# Reading the interface of a minibinder against a C92 family amidase

The target is a permuted papain-like amidase of the YaeF/Yiix C92 family, from Eubacteriales.

Target sequence: MPNVYLLLSRTDTLFARAMHGLTGNRYTHVSLALDRDLEQMYSFARRYEIAPLPAGFIRENLYDGVYGRSGTADSLVLELPVSQKAYDRIARRLEKMERRQLDYGYDVLGLALAWLGIAHQRRNKFVCSQFVAQTLQEAGALELPDHPSLVRPEDFAYLEPLRVVYQGPLAWAGRVGRRAMAA

Starting binder sequence: PIYTLEVQRRLAARFLRRLGRALDDYASGRASLDDVLAVMADHDRTVKRVRRESTRQFYEEKRARRRQ

Predicted complex (target, then binder):
Amino acid sequence: MPNVYLLLSRTDTLFARAMHGLTGNRYTHVSLALDRDLEQMYSFARRYEIAPLPAGFIRENLYDGVYGRSGTADSLVLELPVSQKAYDRIARRLEKMERRQLDYGYDVLGLALAWLGIAHQRRNKFVCSQFVAQTLQEAGALELPDHPSLVRPEDFAYLEPLRVVYQGPLAWAGRVGRRAMAA
Amino acid sequence: PIYTLEVQRRLAARFLRRLGRALDDYASGRASLDDVLAVMADHDRTVKRVRRESTRQFYEEKRARRRQ
């Protein structure tokens, strides 16, 4: 039975600092990865390090950009066992989204609606947690207690059958850190 | 179900009323920005609490169904 992985993080951005200060949430961002080393990792976020917009679907790199300067930040890696069929559906959807990444945008209005606690669905617009939740639900990989648009990054840690497989500094969550710790 | 559409609407309406009052007080100099942020933080805490209870109920019902 293959696995997919979720990386929960609090990256060093003005938005993440504000959300942490206001909510006390340990994690403000979530990413979906096809491998434990976090080398095939995707989310909805800013496209360029220097500006919060434009934002949309991106393939993330743990060692550069916003992640690269956030290496000491607290992070959590969750493991989700999935059927081979669900794994393949997830991988195909991510490949399709990456090929058409300019068709997707960050749901800025959705941040307001999520704060209000109101479920919603907008065409080709996602916040990071909605993207991950909806992708997993549509693949049949995860049952959700509420609408995907209501899910927050930290909520994933409370969903069955997700399991914590790493907690600690962001720099050590992926391949480089795991090889160093095994030595 | 706990986190129904009706609950969502009621919590949102309560928040918007409280935010409006806090913003009026801020604009008039009767309150600080911290008072506005406190309204936002309280709403977040409330939604978190209700949604966590909804999640507990979801898994309780799921476990009960498997035993049948």

All structures and outcomes here are computed predictions, and none has been confirmed by experiment.

## The binder's two helices

Problem: The starting design is the first parent. What does Y59R, in helix 2, do to it?

Solution: The mutant scores below the parent. Binder Tyr59 rests against target Leu159 and Glu160 and hydrogen-bonds to the latter's backbone. Arginine might seem a good partner for that glutamate, but the mutant cannot be placed reliably, which suggests that the ring's packing matters.

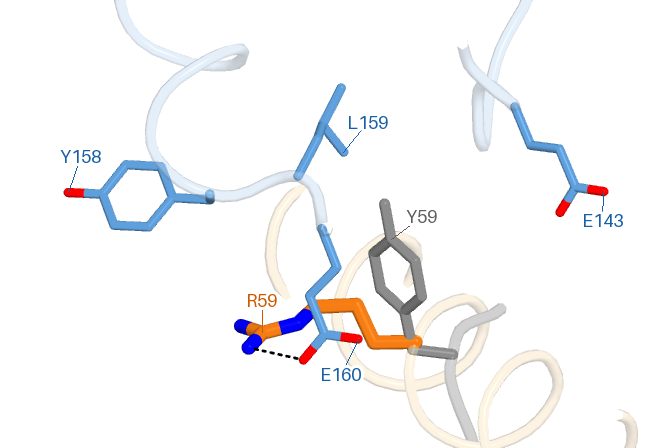
Y59R near target Glu143, Tyr158, Leu159 and Glu160, with the old side chain gray, the new one orange and target residues blue. These views use one predicted model apiece and draw its polar contacts as dashes; the discussion ignores those that don't recur across predictions.

Problem: How does D24R, a charge reversal in helix 1, fare?

Solution: It scores above the parent and is carried forward. Neither Asp24 nor Arg24 of the binder makes a lasting contact with the target, so the contacts do not explain the gain.

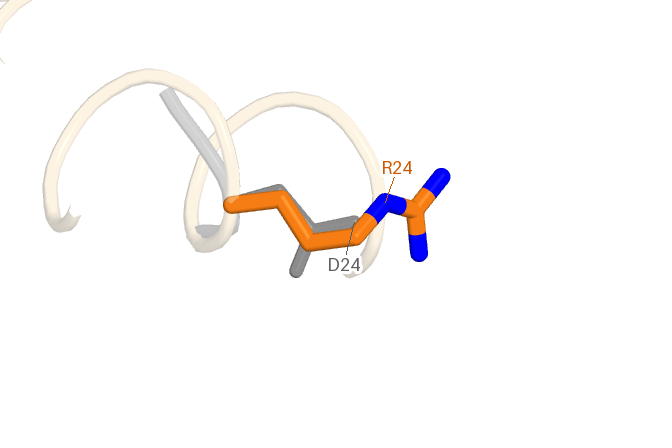
D24R, with no target residue close enough to draw.

## Helix 2 opposite target Arg152

Problem: What happens with D44R+R51P, both in helix 2?

Solution: This mutant scores far below the parent. Binder Asp44 lies against target Thr23 and Trp115 and forms a salt bridge with target Arg152. Binder Arg51 bridges to target Asp146 and Asp155, and both touches target Leu150 and hydrogen-bonds to its backbone. No trustworthy arrangement emerges for the mutant. Charge repulsion at 44 and a helix distorted by proline at 51 are both plausible, but cannot be separated here.

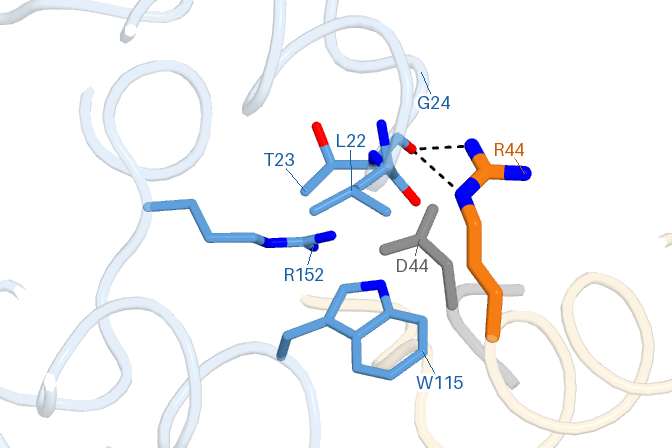
D44R with target Leu22, Thr23, Gly24, Trp115 and Arg152.

Problem: What does R51M do by putting a long, uncharged side chain in helix 2?

Solution: It scores below the parent. Binder Met51 touches target Asp146 and Leu150 but makes none of arginine's salt bridges or its backbone hydrogen bond. Elsewhere, binder Leu16 leaves target Leu116, and binder His43 loses its bond to the target's Trp115 backbone. Packing alone seems a poor substitute for charge beside these aspartates.

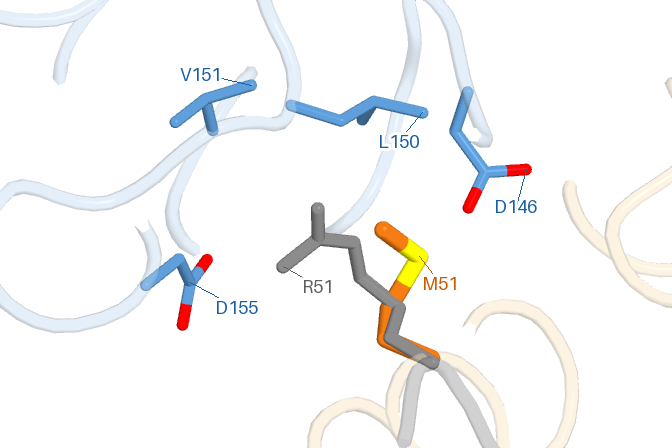
R51M with target Asp146, Leu150, Val151 and Asp155.

Problem: D44E keeps the charge and adds one carbon. Does that matter?

Solution: Yes, the mutant scores below the parent. Binder Glu44 keeps aspartate's packing and salt bridge, but other contacts shift. Binder Lys48 gains a salt bridge to target Glu154, and binder Arg52 meets target Tyr158, while hydrogen bonds vanish from binder His43 to the target's Leu116 backbone and from binder Ser54 to target Asp146. The extra length may nudge the helix out of position.

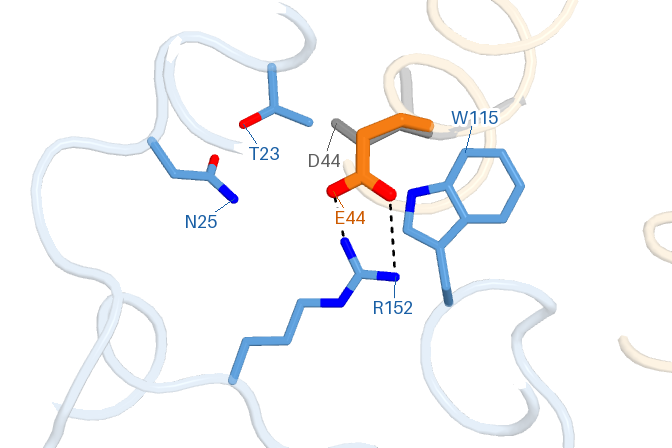
D44E with target Thr23, Asn25, Trp115 and Arg152.

## Helix 1 and the middle of helix 2

Problem: How does Q8F+L16M, in helix 1, compare with the parent?

Solution: It scores far below. In the parent, binder Gln8 hydrogen-bonds to the backbone of target Ala119, and binder Leu16 touches target Leu116. Phenylalanine's side chain cannot make that bond, but the mutant's placement is uncertain and neither mutation can be singled out.

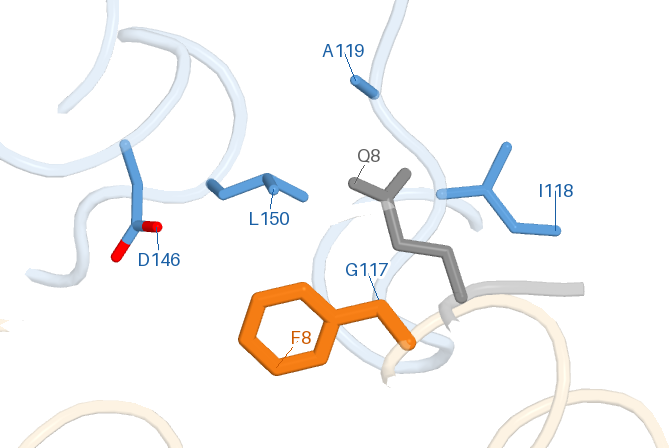
Q8F with target Gly117, Ile118, Ala119, Asp146 and Leu150.

Problem: What comes of A41V, which enlarges a small side chain in helix 2?

Solution: The mutant scores about level with the parent and is not kept. Binder Ala41 only grazes target Leu22, whereas Val41 sits against it. Binder Leu16 meanwhile loses touch with target Leu116, so the changes may cancel, or both may matter little.

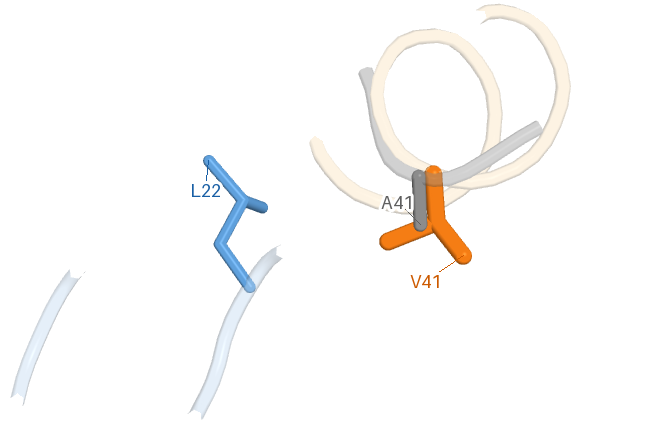
A41V with target Leu22.

Problem: Binder Lys48, in helix 2, lies near the positive charge of target Arg152. What does K48E do?

Solution: It scores below the parent. Lysine hydrogen-bonds to target Asn25 and the backbone of target Thr23. Binder Glu48 loses these bonds and sits near target Glu154, apparently trading one repulsion for another.

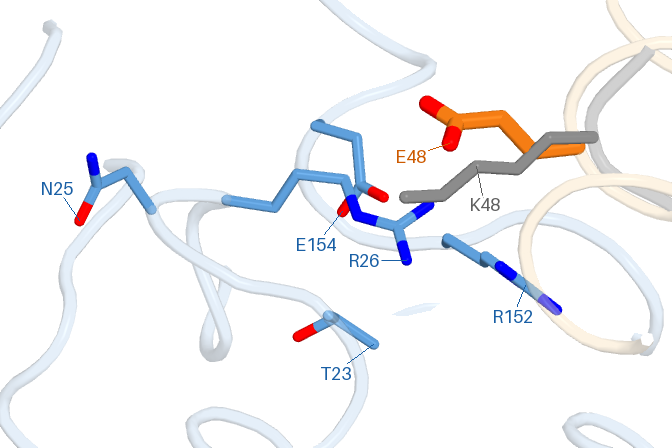
K48E with target Thr23, Asn25, Arg26, Arg152 and Glu154.

Problem: What follows when R51A trims that helix 2 side chain to a methyl group?

Solution: The result scores below the parent. Binder Ala51 keeps none of arginine's contacts with target Asp146, Leu150 and Asp155, and binder Thr55 parts from target Pro145. Together with R51M, this suggests that the site favors both reach and positive charge.

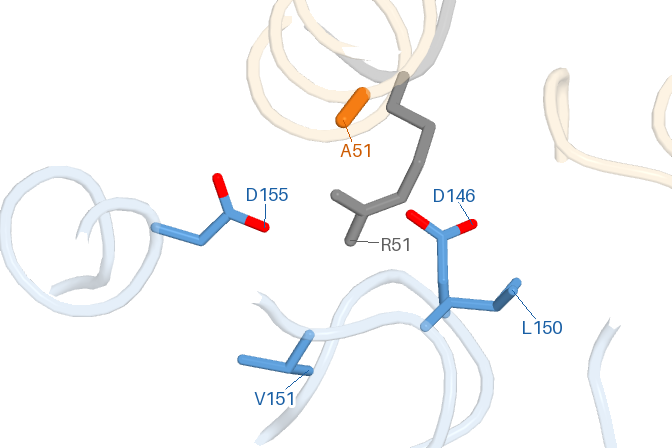
R51A with target Asp146, Leu150, Val151 and Asp155.

Problem: How does Q8I, a branched hydrophobic residue in helix 1, fare?

Solution: This mutant scores below the parent. Binder Ile8 leans on target Gly117 but lacks glutamine's bond to the target's Ala119 backbone. Binder Tyr3 loses its packing and hydrogen bond with target Gly117, and binder Ala12 leaves target Ile118. The backbone of this target loop seems to prefer a polar partner at binder position 8.

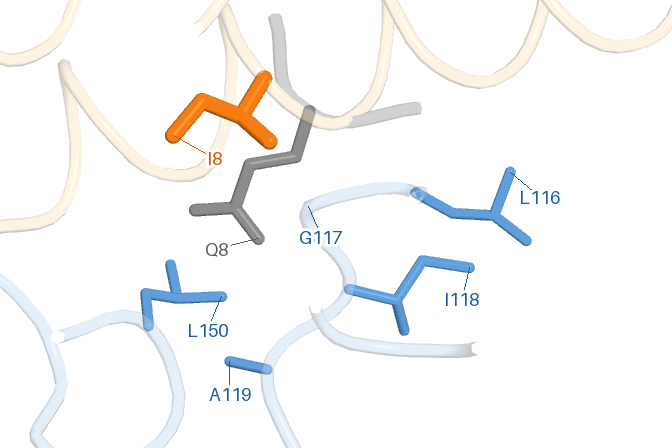
Q8I with target Leu116, Gly117, Ile118, Ala119 and Leu150.

## Along the face of helix 2

Problem: F58Y adds a hydroxyl to a ring. What is the effect?

Solution: It scores below the parent. Binder Phe58 lies across target Glu143, Leu144 and Pro145. Binder Tyr58 hydrogen-bonds to the glutamate but stays packed only against the proline. The new bond probably does not repay the lost packing and the cost of drawing a hydroxyl out of water.

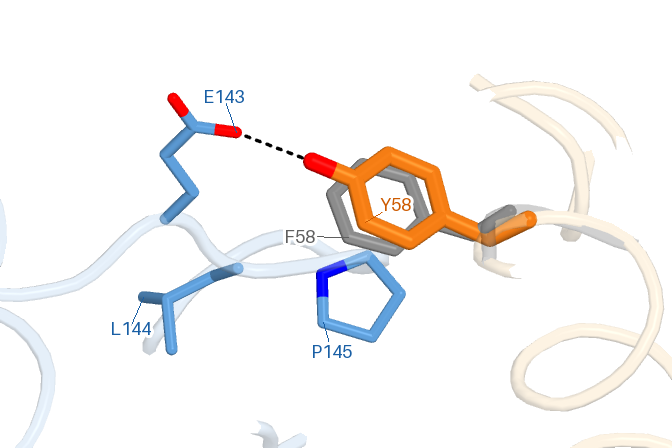
F58Y with target Glu143, Leu144 and Pro145.

Problem: D44N+Y59E removes one negative charge and adds another. Where does it land?

Solution: The pair scores below the parent. Binder Asn44 keeps its packing and bonds to the target's Thr23 backbone, but the salt bridge to target Arg152 becomes a hydrogen bond. Binder Glu59 retains tyrosine's contacts while bringing like charge near target Glu160, and binder Lys62 loses its salt bridge to target Glu143. Either mutation could be responsible.

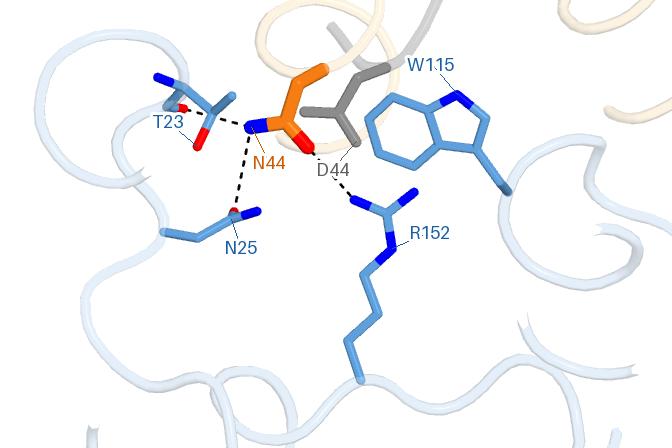
D44N with target Thr23, Asn25, Trp115 and Arg152.

Problem: What does S54N do by exchanging a hydroxyl for an amide?

Solution: The mutant scores above the parent and replaces it, keeping D24R. Binder Ser54 hydrogen-bonds to target Asp146. Asparagine preserves that bond and adds one to the backbone of target Pro145, so its longer reach is the likely benefit.

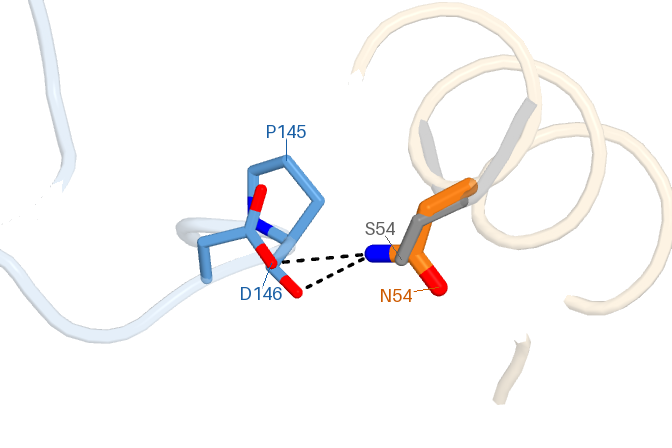
S54N with target Pro145 and Asp146.

## Around target Gly21 to Asn25

Problem: How does L5P+A41Q, with one mutation in each helix, fare?

Solution: It scores above the parent, and both mutations are carried forward. Binder position 5 has no lasting target contact before or after. Binder Gln41 merely brushes target Gly21 and Leu22, where alanine brushed only the leucine. Binder Leu16 and Leu37 lose their packing against target Leu116 and Leu22 respectively, and binder His43 loses its bond to the target's Trp115 backbone. These contacts do not explain the gain, and neither mutation can take sole credit.

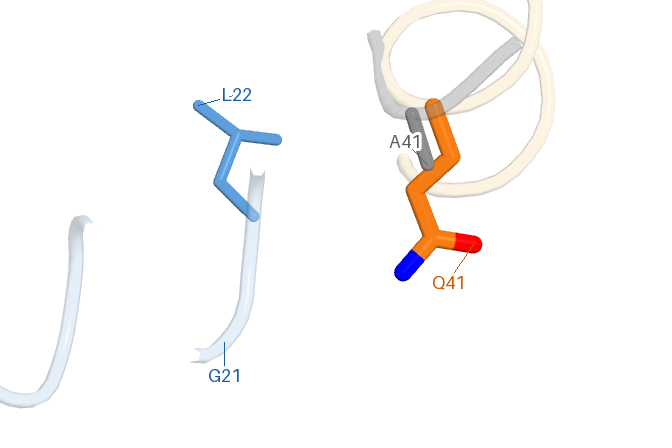
A41Q with target Gly21 and Leu22.

Problem: What does K48E do in this new parent?

Solution: Again it scores below the parent. Binder Glu48 gives up lysine's hydrogen bonds to target Thr23 and Asn25, and this time lies near target Asp155. The repeat suggests that an acid suits this position poorly.

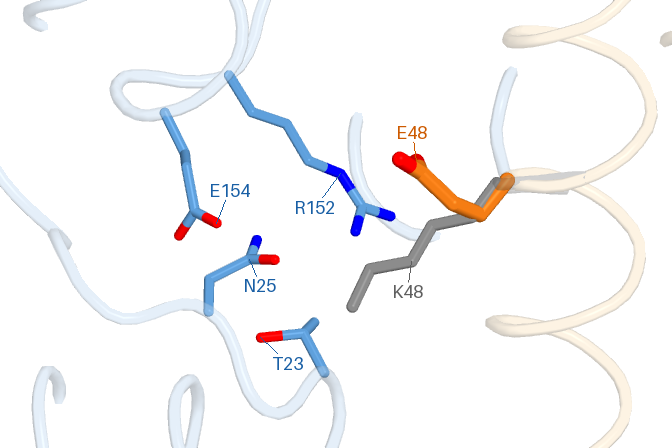
K48E with target Thr23, Asn25, Arg152 and Glu154.

## The whole interface

The best design is L5P+D24R+A41Q+S54N. It scores far above the starting design, and its interface is predicted with confidence.

Final binder sequence: PIYTPEVQRRLAARFLRRLGRALRDYASGRASLDDVLAVMQDHDRTVKRVRRENTRQFYEEKRARRRQ

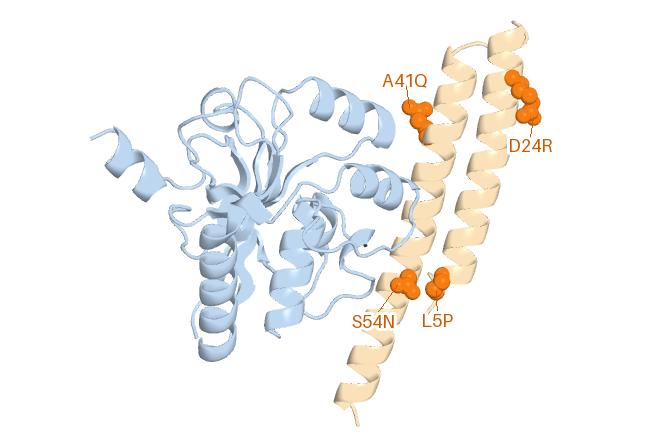
The final complex, with the target pale blue, the binder pale orange and side chains that differ from the start shown as orange spheres.

The predictions favor a binder whose helix 2 matches the target's charges and backbone groups closely. That means a short acid, Asp44, opposite target Arg152; a hydrogen-bond donor, Lys48, for target Thr23 and Asn25; a long positive side chain, Arg51, for target Asp146 and Asp155; and an amide, Asn54, for target Pro145 and Asp146. Farther along, they favor the rings of binder Phe58 and Tyr59 against the target's loops. In helix 1, they favor polar Gln8 at the backbone of target Ala119.

Other modelled contacts come from positions that are never mutated. Binder Ala12, Phe15, Met40 and His43 together cover target Leu22, Trp115, Leu116 and Ile118. Binder Tyr3 meets target Gly117 and Leu150, and binder Lys62 and Arg63 pair with target Glu143 and Glu160. Binder Arg24 and the Pro5 and Gln41 pair are also favored, for reasons the contacts do not reveal.

The predictions argue against a longer acid at binder position 44, an acid at 48, uncharged residues at 51, a hydrophobic residue at 8, an added hydroxyl at 58 and arginine at 59. On this target, a new contact is best weighed against the ones it displaces.